# Substitutions in a nanobody directed against PaREP6

The nanobody covered a largely helical surface of PaREP6, a protein from the TACK group of archaea, where nonpolar side chains lay among charged ones. All structures and binding outcomes reported here were computed rather than measured.

Target sequence: MSKLEKWYRLEEEVREIRRRSADWGFIETLPPKLRAALKYCIETGDLYVASRIAGPTVEEFNELRKKAGIPNVA

Starting nanobody: QVQLVESGGGLVQPGGSLRLSCAASGSISSMTIVGWYRQAPGEQRESVASMLSSGLKLYADSVKGRFTISRDNAKNTVALQMNSLKPEDTAVYYCHAYYSSPRLKRNYWGQGTQVTVSS

Predicted starting complex, target first:
């Protein structure tokens, strides 16, 4: 297995961890833009880009990520 | 079991103000998030304003600067101050609370209060 193939498998495993850990009930309570930002964070693990989508500061968005149960695994 | 009861809805002219209140039978401070949704006829219910247990307030873009959510833990109430009302704000407004723990996740909804903004 190539290094690139191994990296893709690890990335998919980490993404699945984020999906399984997420509190989807909490995410659904949020305004549309914030919901979209948290879903982006689940799919990519990119906290910084997700926070720019959402509009709050990175610190405020990180609080939302934690409440949503999205682990910081990249 | 938590019961939520809204009050303060009504008919108001564009540019006017209303204050909605939500009384809870259970502790609001223990909820993961509390807030307000609205639903206009033929539309999906949408989150308008909410507050995390930490006190962080979140707003839909369409209401930022016009609506203010607040919480009174001693009175066990959540309020929505709605200023500069527009016809587009016409909807049934629902108080909502979400409780989340590792073993239990629960949504609680009020029955709703009608807000009508018309010229």

Numbering is sequential along each chain and follows no antibody scheme. Residues belong to the nanobody unless assigned to the target. Each design was built on, and compared with, the best so far, termed the incumbent.

## I33V+L58I+Y98L

I33 in CDR1 lay against target F26 and T29, and L58 in CDR2 against target L34 and L64. Y98 in CDR3 hydrogen-bonded to target D23 and packed against target D23, G25, F26 and T29. The modelled variant seemed a much weaker binder. It had no reliable pose, so the contribution of each substitution remained unknown.

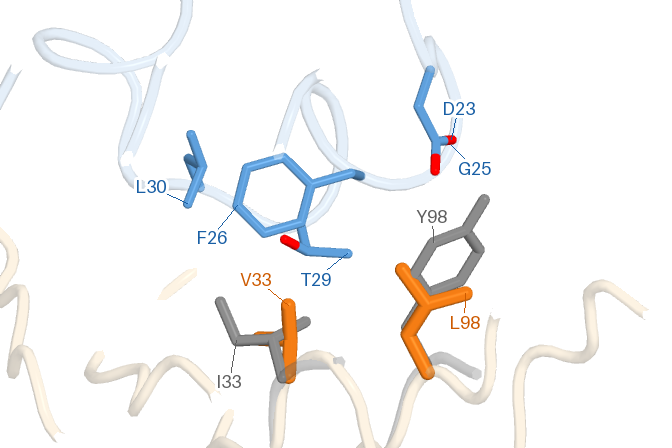
Y98L and I33V overlaid on the earlier pose near target D23, F26 and T29, with old side chains gray, new ones orange and target residues blue. The close-ups each come from a single predicted structure, whose polar contacts are dashed; the text goes by what most predictions agree on, which may be fewer bonds.

## I33L+L52F+Y98H

Here I33 and Y98 were replaced along with L52, a CDR2 residue touching target F26, E63 and L64. The predicted effect on binding was strongly unfavorable, and the complex was poorly defined. Histidine is shorter than tyrosine and may have missed target D23, though either companion substitution could have been responsible.

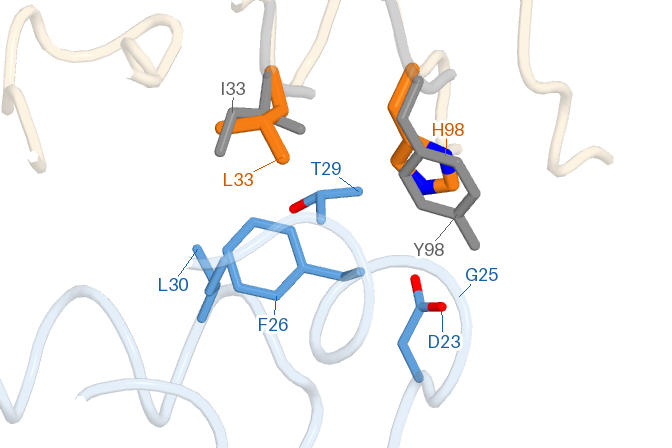
Y98H and I33L overlaid on the earlier pose near target D23, F26 and T29.

## L52K+S54H+K105H

Besides L52, this design altered S54 in CDR2, hydrogen-bonded to target E63, and K105 in CDR3, salt-bridged to target D23. Predicted recognition was far poorer than the incumbent's, with no dependable pose. Histidine, being mostly uncharged, would probably replace that salt bridge poorly.

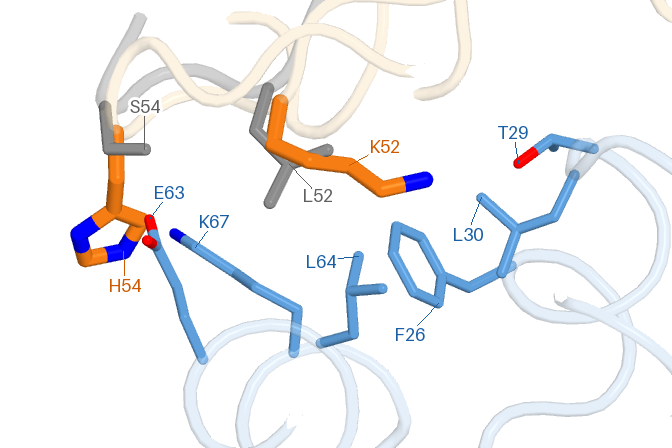
L52K and S54H overlaid on the earlier pose near target F26, E63 and L64.

## L52F+S54G

L52 and S54 both contacted target E63, by packing and hydrogen bonding respectively. In the model, this variant appeared to bind far more weakly and could not be placed reliably. Phenylalanine may have crowded the site, while glycine removed a hydroxyl and may have loosened the loop.

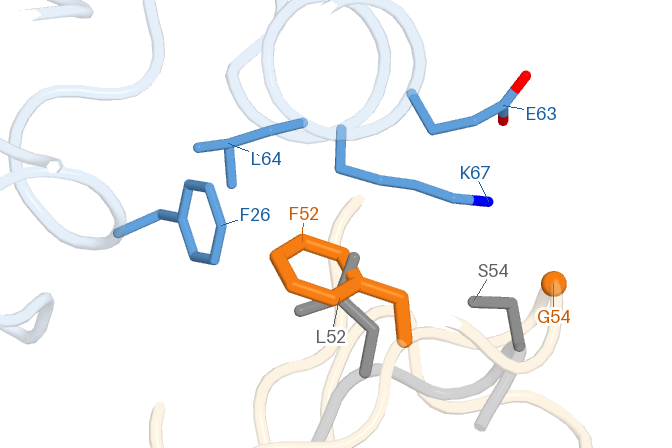
L52F and S54G beside target F26, E63, L64 and K67.

## I33T

I33 had rested on target F26 and T29. The computed effect on binding was favorable, and this design became the incumbent. T33 touched only target T29. S50 gained a hydrogen bond to that residue's backbone as Y37 lost one, and L58 reached target P31. The smaller side chain perhaps let its neighbours settle more favorably.

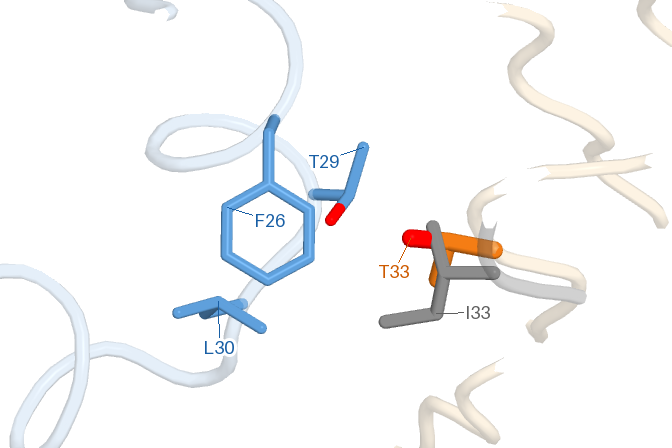
I33T beside target F26, T29 and L30.

## S50F+Y98Q+K105R

S50 in CDR2 now bonded to the backbone of target T29, while Y98 and K105 engaged target D23. Modelled recognition fell far below the incumbent's, and no clear pose emerged. Arginine preserved the charge, but losing the serine hydroxyl or the tyrosine ring could have been costly.

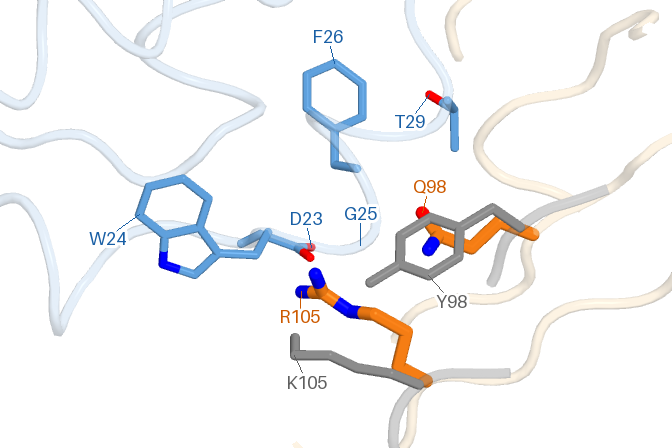
Y98Q and K105R overlaid on the earlier pose near target D23, F26 and T29.

## L58R+Y59F+Y98F

L58 lay against target P31, L34 and L64, Y59 grazed target P31, and Y98 bonded to target D23. The variant was seemingly a far weaker binder when modelled, and its placement was uncertain. Plausible causes included a charge on a nonpolar patch and the missing Y98 hydroxyl.

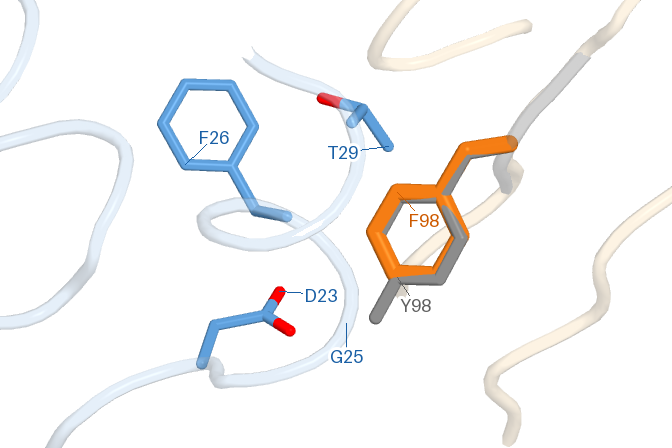
Y98F overlaid on the earlier pose near target D23, G25, F26 and T29.

## S54F+Y98L

S54 and Y98 hydrogen-bonded to target E63 and D23, respectively. Their replacement was predicted to be highly unfavorable for binding and left no trustworthy pose. Neither new side chain could donate a hydrogen bond, which may explain the result.

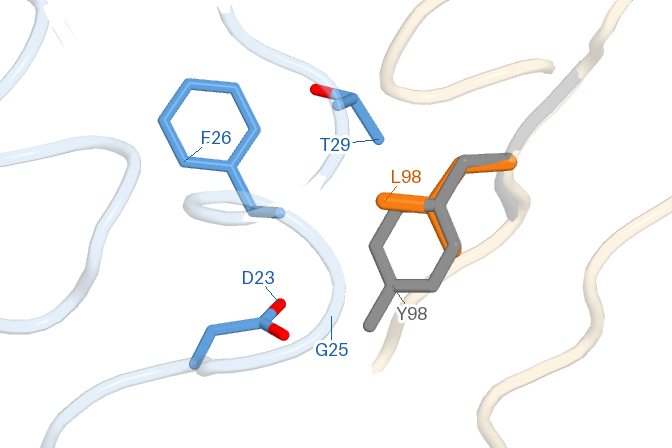
Y98L overlaid on the earlier pose near target D23, G25, F26 and T29.

## L58M

L58 occupied the patch formed by target P31, L34 and L64. Predicted recognition was about equal to that of the incumbent, which was retained. Methionine kept these contacts and added target L30, but S53 lost its hydrogen bond to target K67. The patch apparently tolerated another nonpolar side chain.

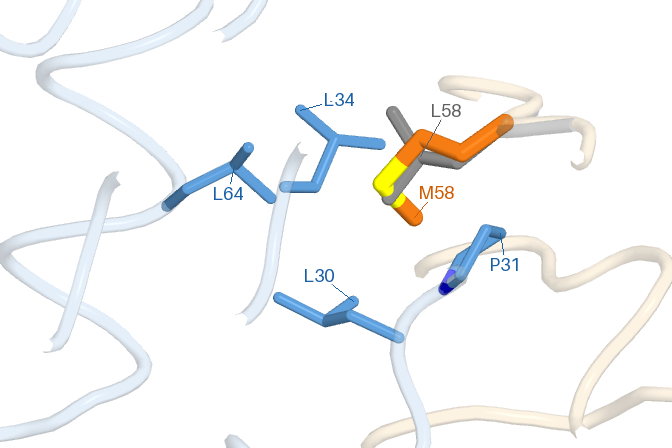
L58M beside target L30, P31, L34 and L64.

## S54T+L56I+Y98L

S54 bonded to target E63, L56 in CDR2 touched target E60 and L64, and Y98 spanned target D23 to T29. The modelled variant looked a much weaker binder, with no settled orientation. The CDR2 substitutions were conservative, so suspicion fell on Y98L, although it was not isolated.

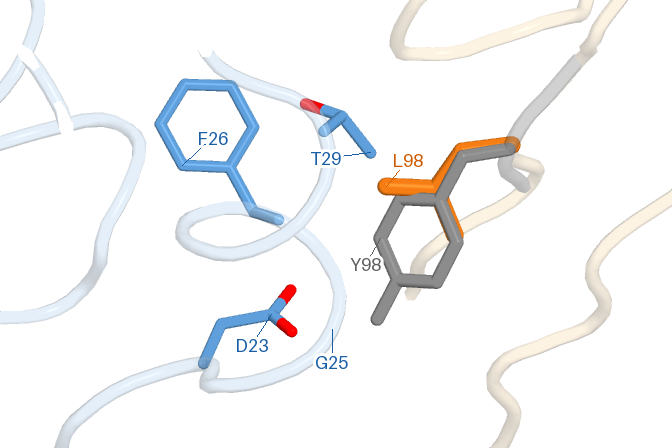
Y98L overlaid on the earlier pose near target D23, G25, F26 and T29.

## S54K+L56F+S100Y

S54 and L56 faced target E63 and E60, and S100 in CDR3 hydrogen-bonded to target D23. The expected effect on binding was strongly adverse, and no convincing complex formed. All three replacements were larger and may have been hard to accommodate together.

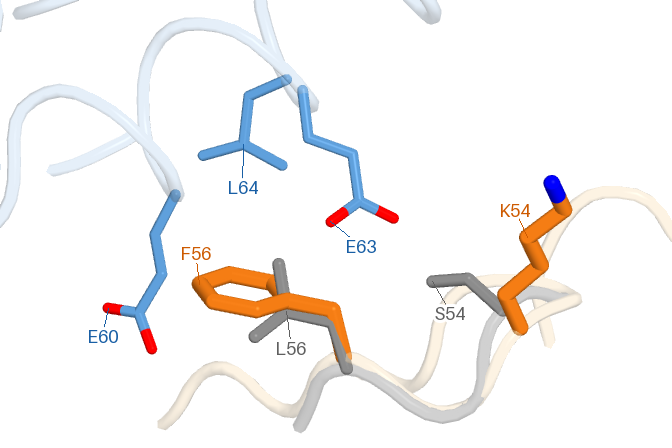
L56F and S54K overlaid on the earlier pose near target E60, E63 and L64.

## T32Y

T32 in CDR1 touched target F26 and K67. Computed recognition roughly matched that of the incumbent, which stayed in place. Tyrosine kept both contacts and bonded to the backbone of target K67, and L52 also reached that lysine. T33 lost contact with target T29, possibly offsetting these gains.

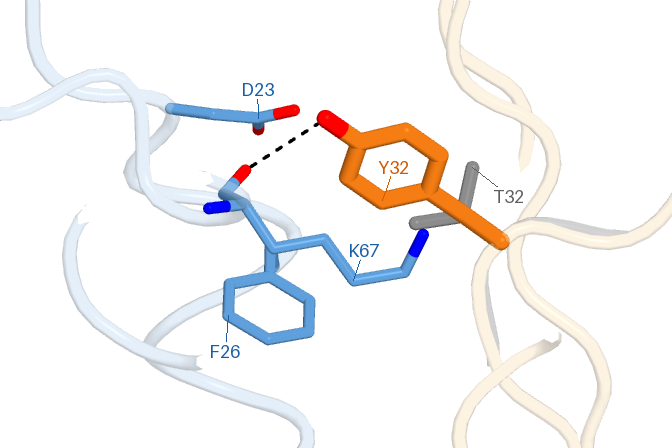
T32Y beside target D23, F26 and K67.

## L56M+L58F

L56 lay against target E60 and L64, and L58 against target P31, L34 and L64. The variant appeared a stronger binder in the model and became the incumbent. M56 packed against target E60 and E63, F58 added target P56 to the leucine's contacts, and S54 lost its bond to target E63. The ring may have covered the nonpolar patch more fully, but neither substitution was tested alone.

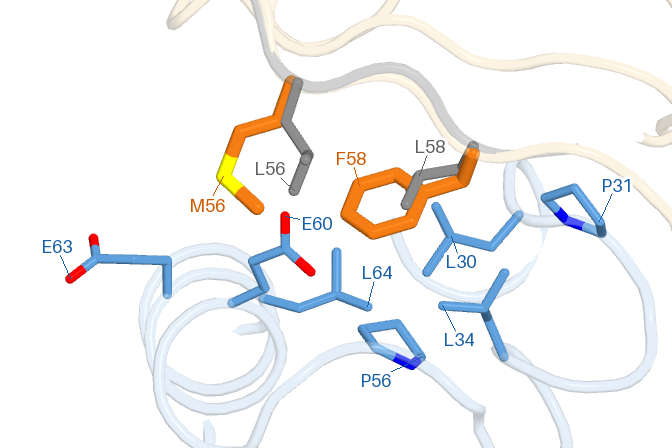
L58F and L56M beside target P31, L34, P56, E60, E63 and L64.

## S50W

S50 hydrogen-bonded to the backbone of target T29. The predicted effect on binding was severely unfavorable, with no reliable pose. Tryptophan removed the hydroxyl and was probably too bulky so near the target's main chain.

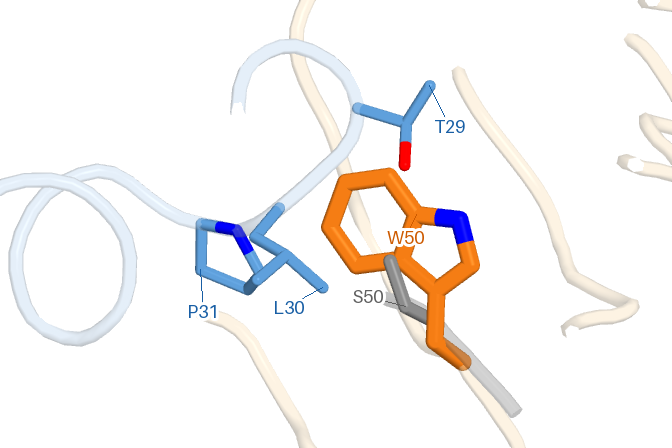
S50W beside target T29, L30 and P31.

## Y98R

Y98 still bonded to target D23 and packed against target G25, F26 and T29. Recognition was predicted to be far poorer than the incumbent's, and the pose was unresolved. Since this substitution stood alone, a complementary charge appeared insufficient to replace the ring and hydroxyl.

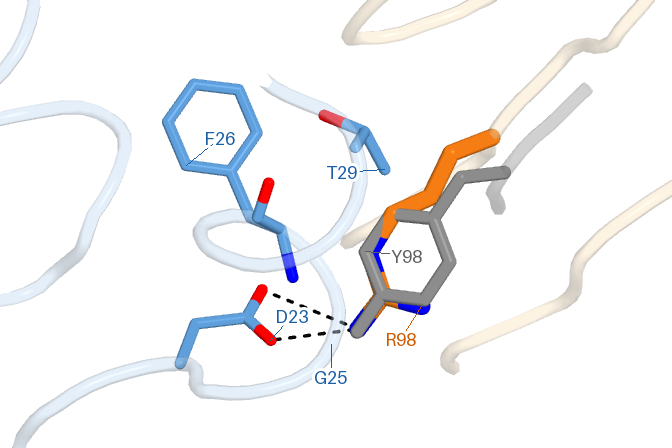
Y98R beside target D23, G25, F26 and T29.

## L52F+Y98W+S100I

L52 now touched only target F26, while Y98 and S100 both bonded to target D23. The modelled variant seemed a far weaker binder and lacked a credible pose. Removing both hydroxyls near the aspartate, or adding bulk, may have been responsible.

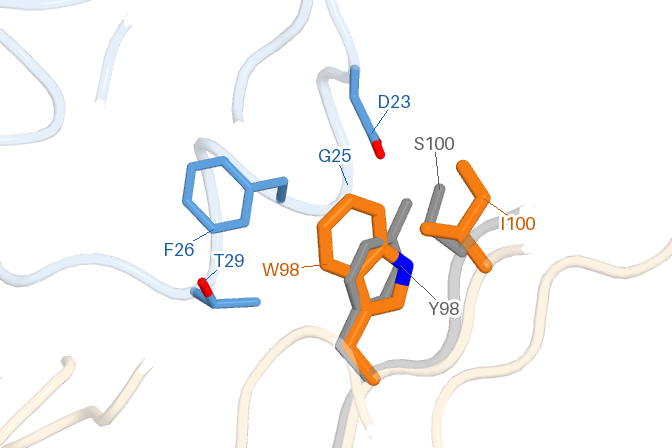
Y98W and S100I overlaid on the earlier pose near target D23, F26 and T29.

## I28V+T32Y

I28 in CDR1 made no consistent contact, whereas T32 touched target F26 and K67. The computed effect on binding was strongly unfavorable, and placement was uncertain. The contacts offered no explanation. T32Y had been neutral in an earlier background, so I28 may have supported the loop's shape.

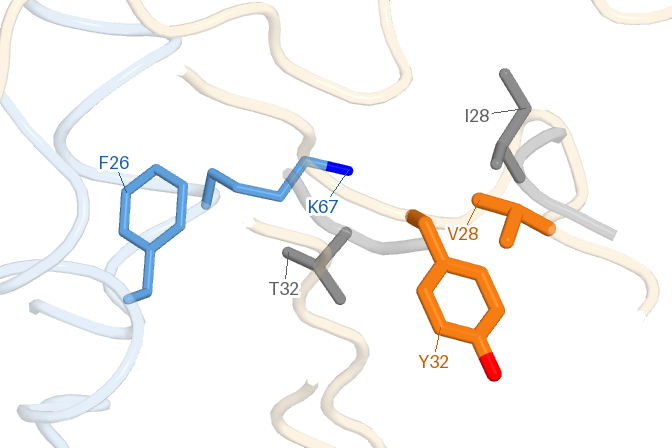
T32Y and I28V overlaid on the earlier pose near target F26 and K67.

## S50G+Y98R

S50 bonded to the backbone of target T29, and Y98 packed on that threonine while bonding to target D23. Predicted recognition was much poorer than the incumbent's. R98 formed a salt bridge with target D23 and touched target G25 and F26, but neither it nor G50 held target T29. T33 shifted from target T29 to F26, Y37 exchanged its bond to target E28 for bonds to target T29, and F58 left target P56. The new interactions apparently could not make up for those lost.

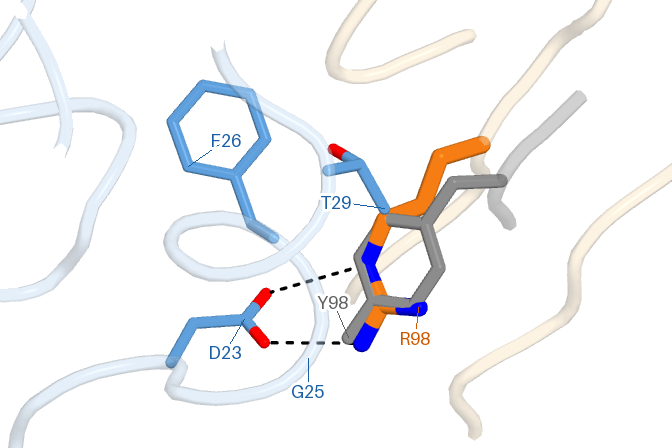
Y98R beside target D23, G25, F26 and T29.

## T32Y+S53D+S54N

T32 touched target F26 and K67, S53 in CDR2 hydrogen-bonded to target K67, and S54 no longer made a steady contact. The modelled variant was seemingly a stronger binder and became the incumbent. Contacts converged on target K67: Y32 bonded to its backbone, D53 formed a salt bridge, N54 brushed it and L52 packed against it. F58 lost target P56. Charge pairing was a plausible source of the gain, although S53D was not isolated.

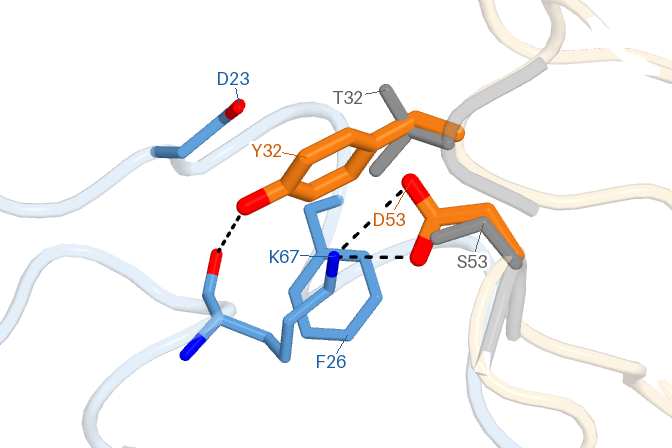
T32Y and S53D beside target D23, F26 and K67.

## What the target wants from a binder

The best design carried T32Y+I33T+S53D+S54N+L56M+L58F. It was predicted to bind far better than the starting nanobody, with moderate confidence in its interface.

Final nanobody: QVQLVESGGGLVQPGGSLRLSCAASGSISSMYTVGWYRQAPGEQRESVASMLDNGMKFYADSVKGRFTISRDNAKNTVALQMNSLKPEDTAVYYCHAYYSSPRLKRNYWGQGTQVTVSS

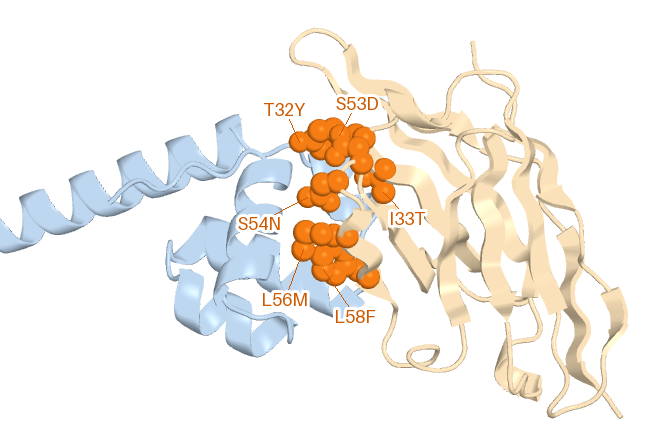
The whole final complex, with the target pale blue, the nanobody pale orange and side chains differing from the start as orange spheres.

The predictions favored tyrosine at 98, packed against target G25, F26 and T29, with S100 and K105 joining it around target D23. They favored threonine over isoleucine at 33, and serine at 50 beside the backbone of target T29. Target P31, L34 and L64 suited a nonpolar residue at 58, best as phenylalanine accompanied by M56. Target K67 suited aspartate at 53 in combination with Y32 and N54. The unaltered framework contributed bonds from Y37 and S47 to the target backbone, and salt bridges from E46 and D61 to target R35 and K33.

The predictions argued most clearly against arginine at 98 and tryptophan at 50, each tested alone. Every other design that replaced Y98, S50, L52, S100 or K105 also fared much worse, but those substitutions came in combinations, so the case for preserving each residue is less direct.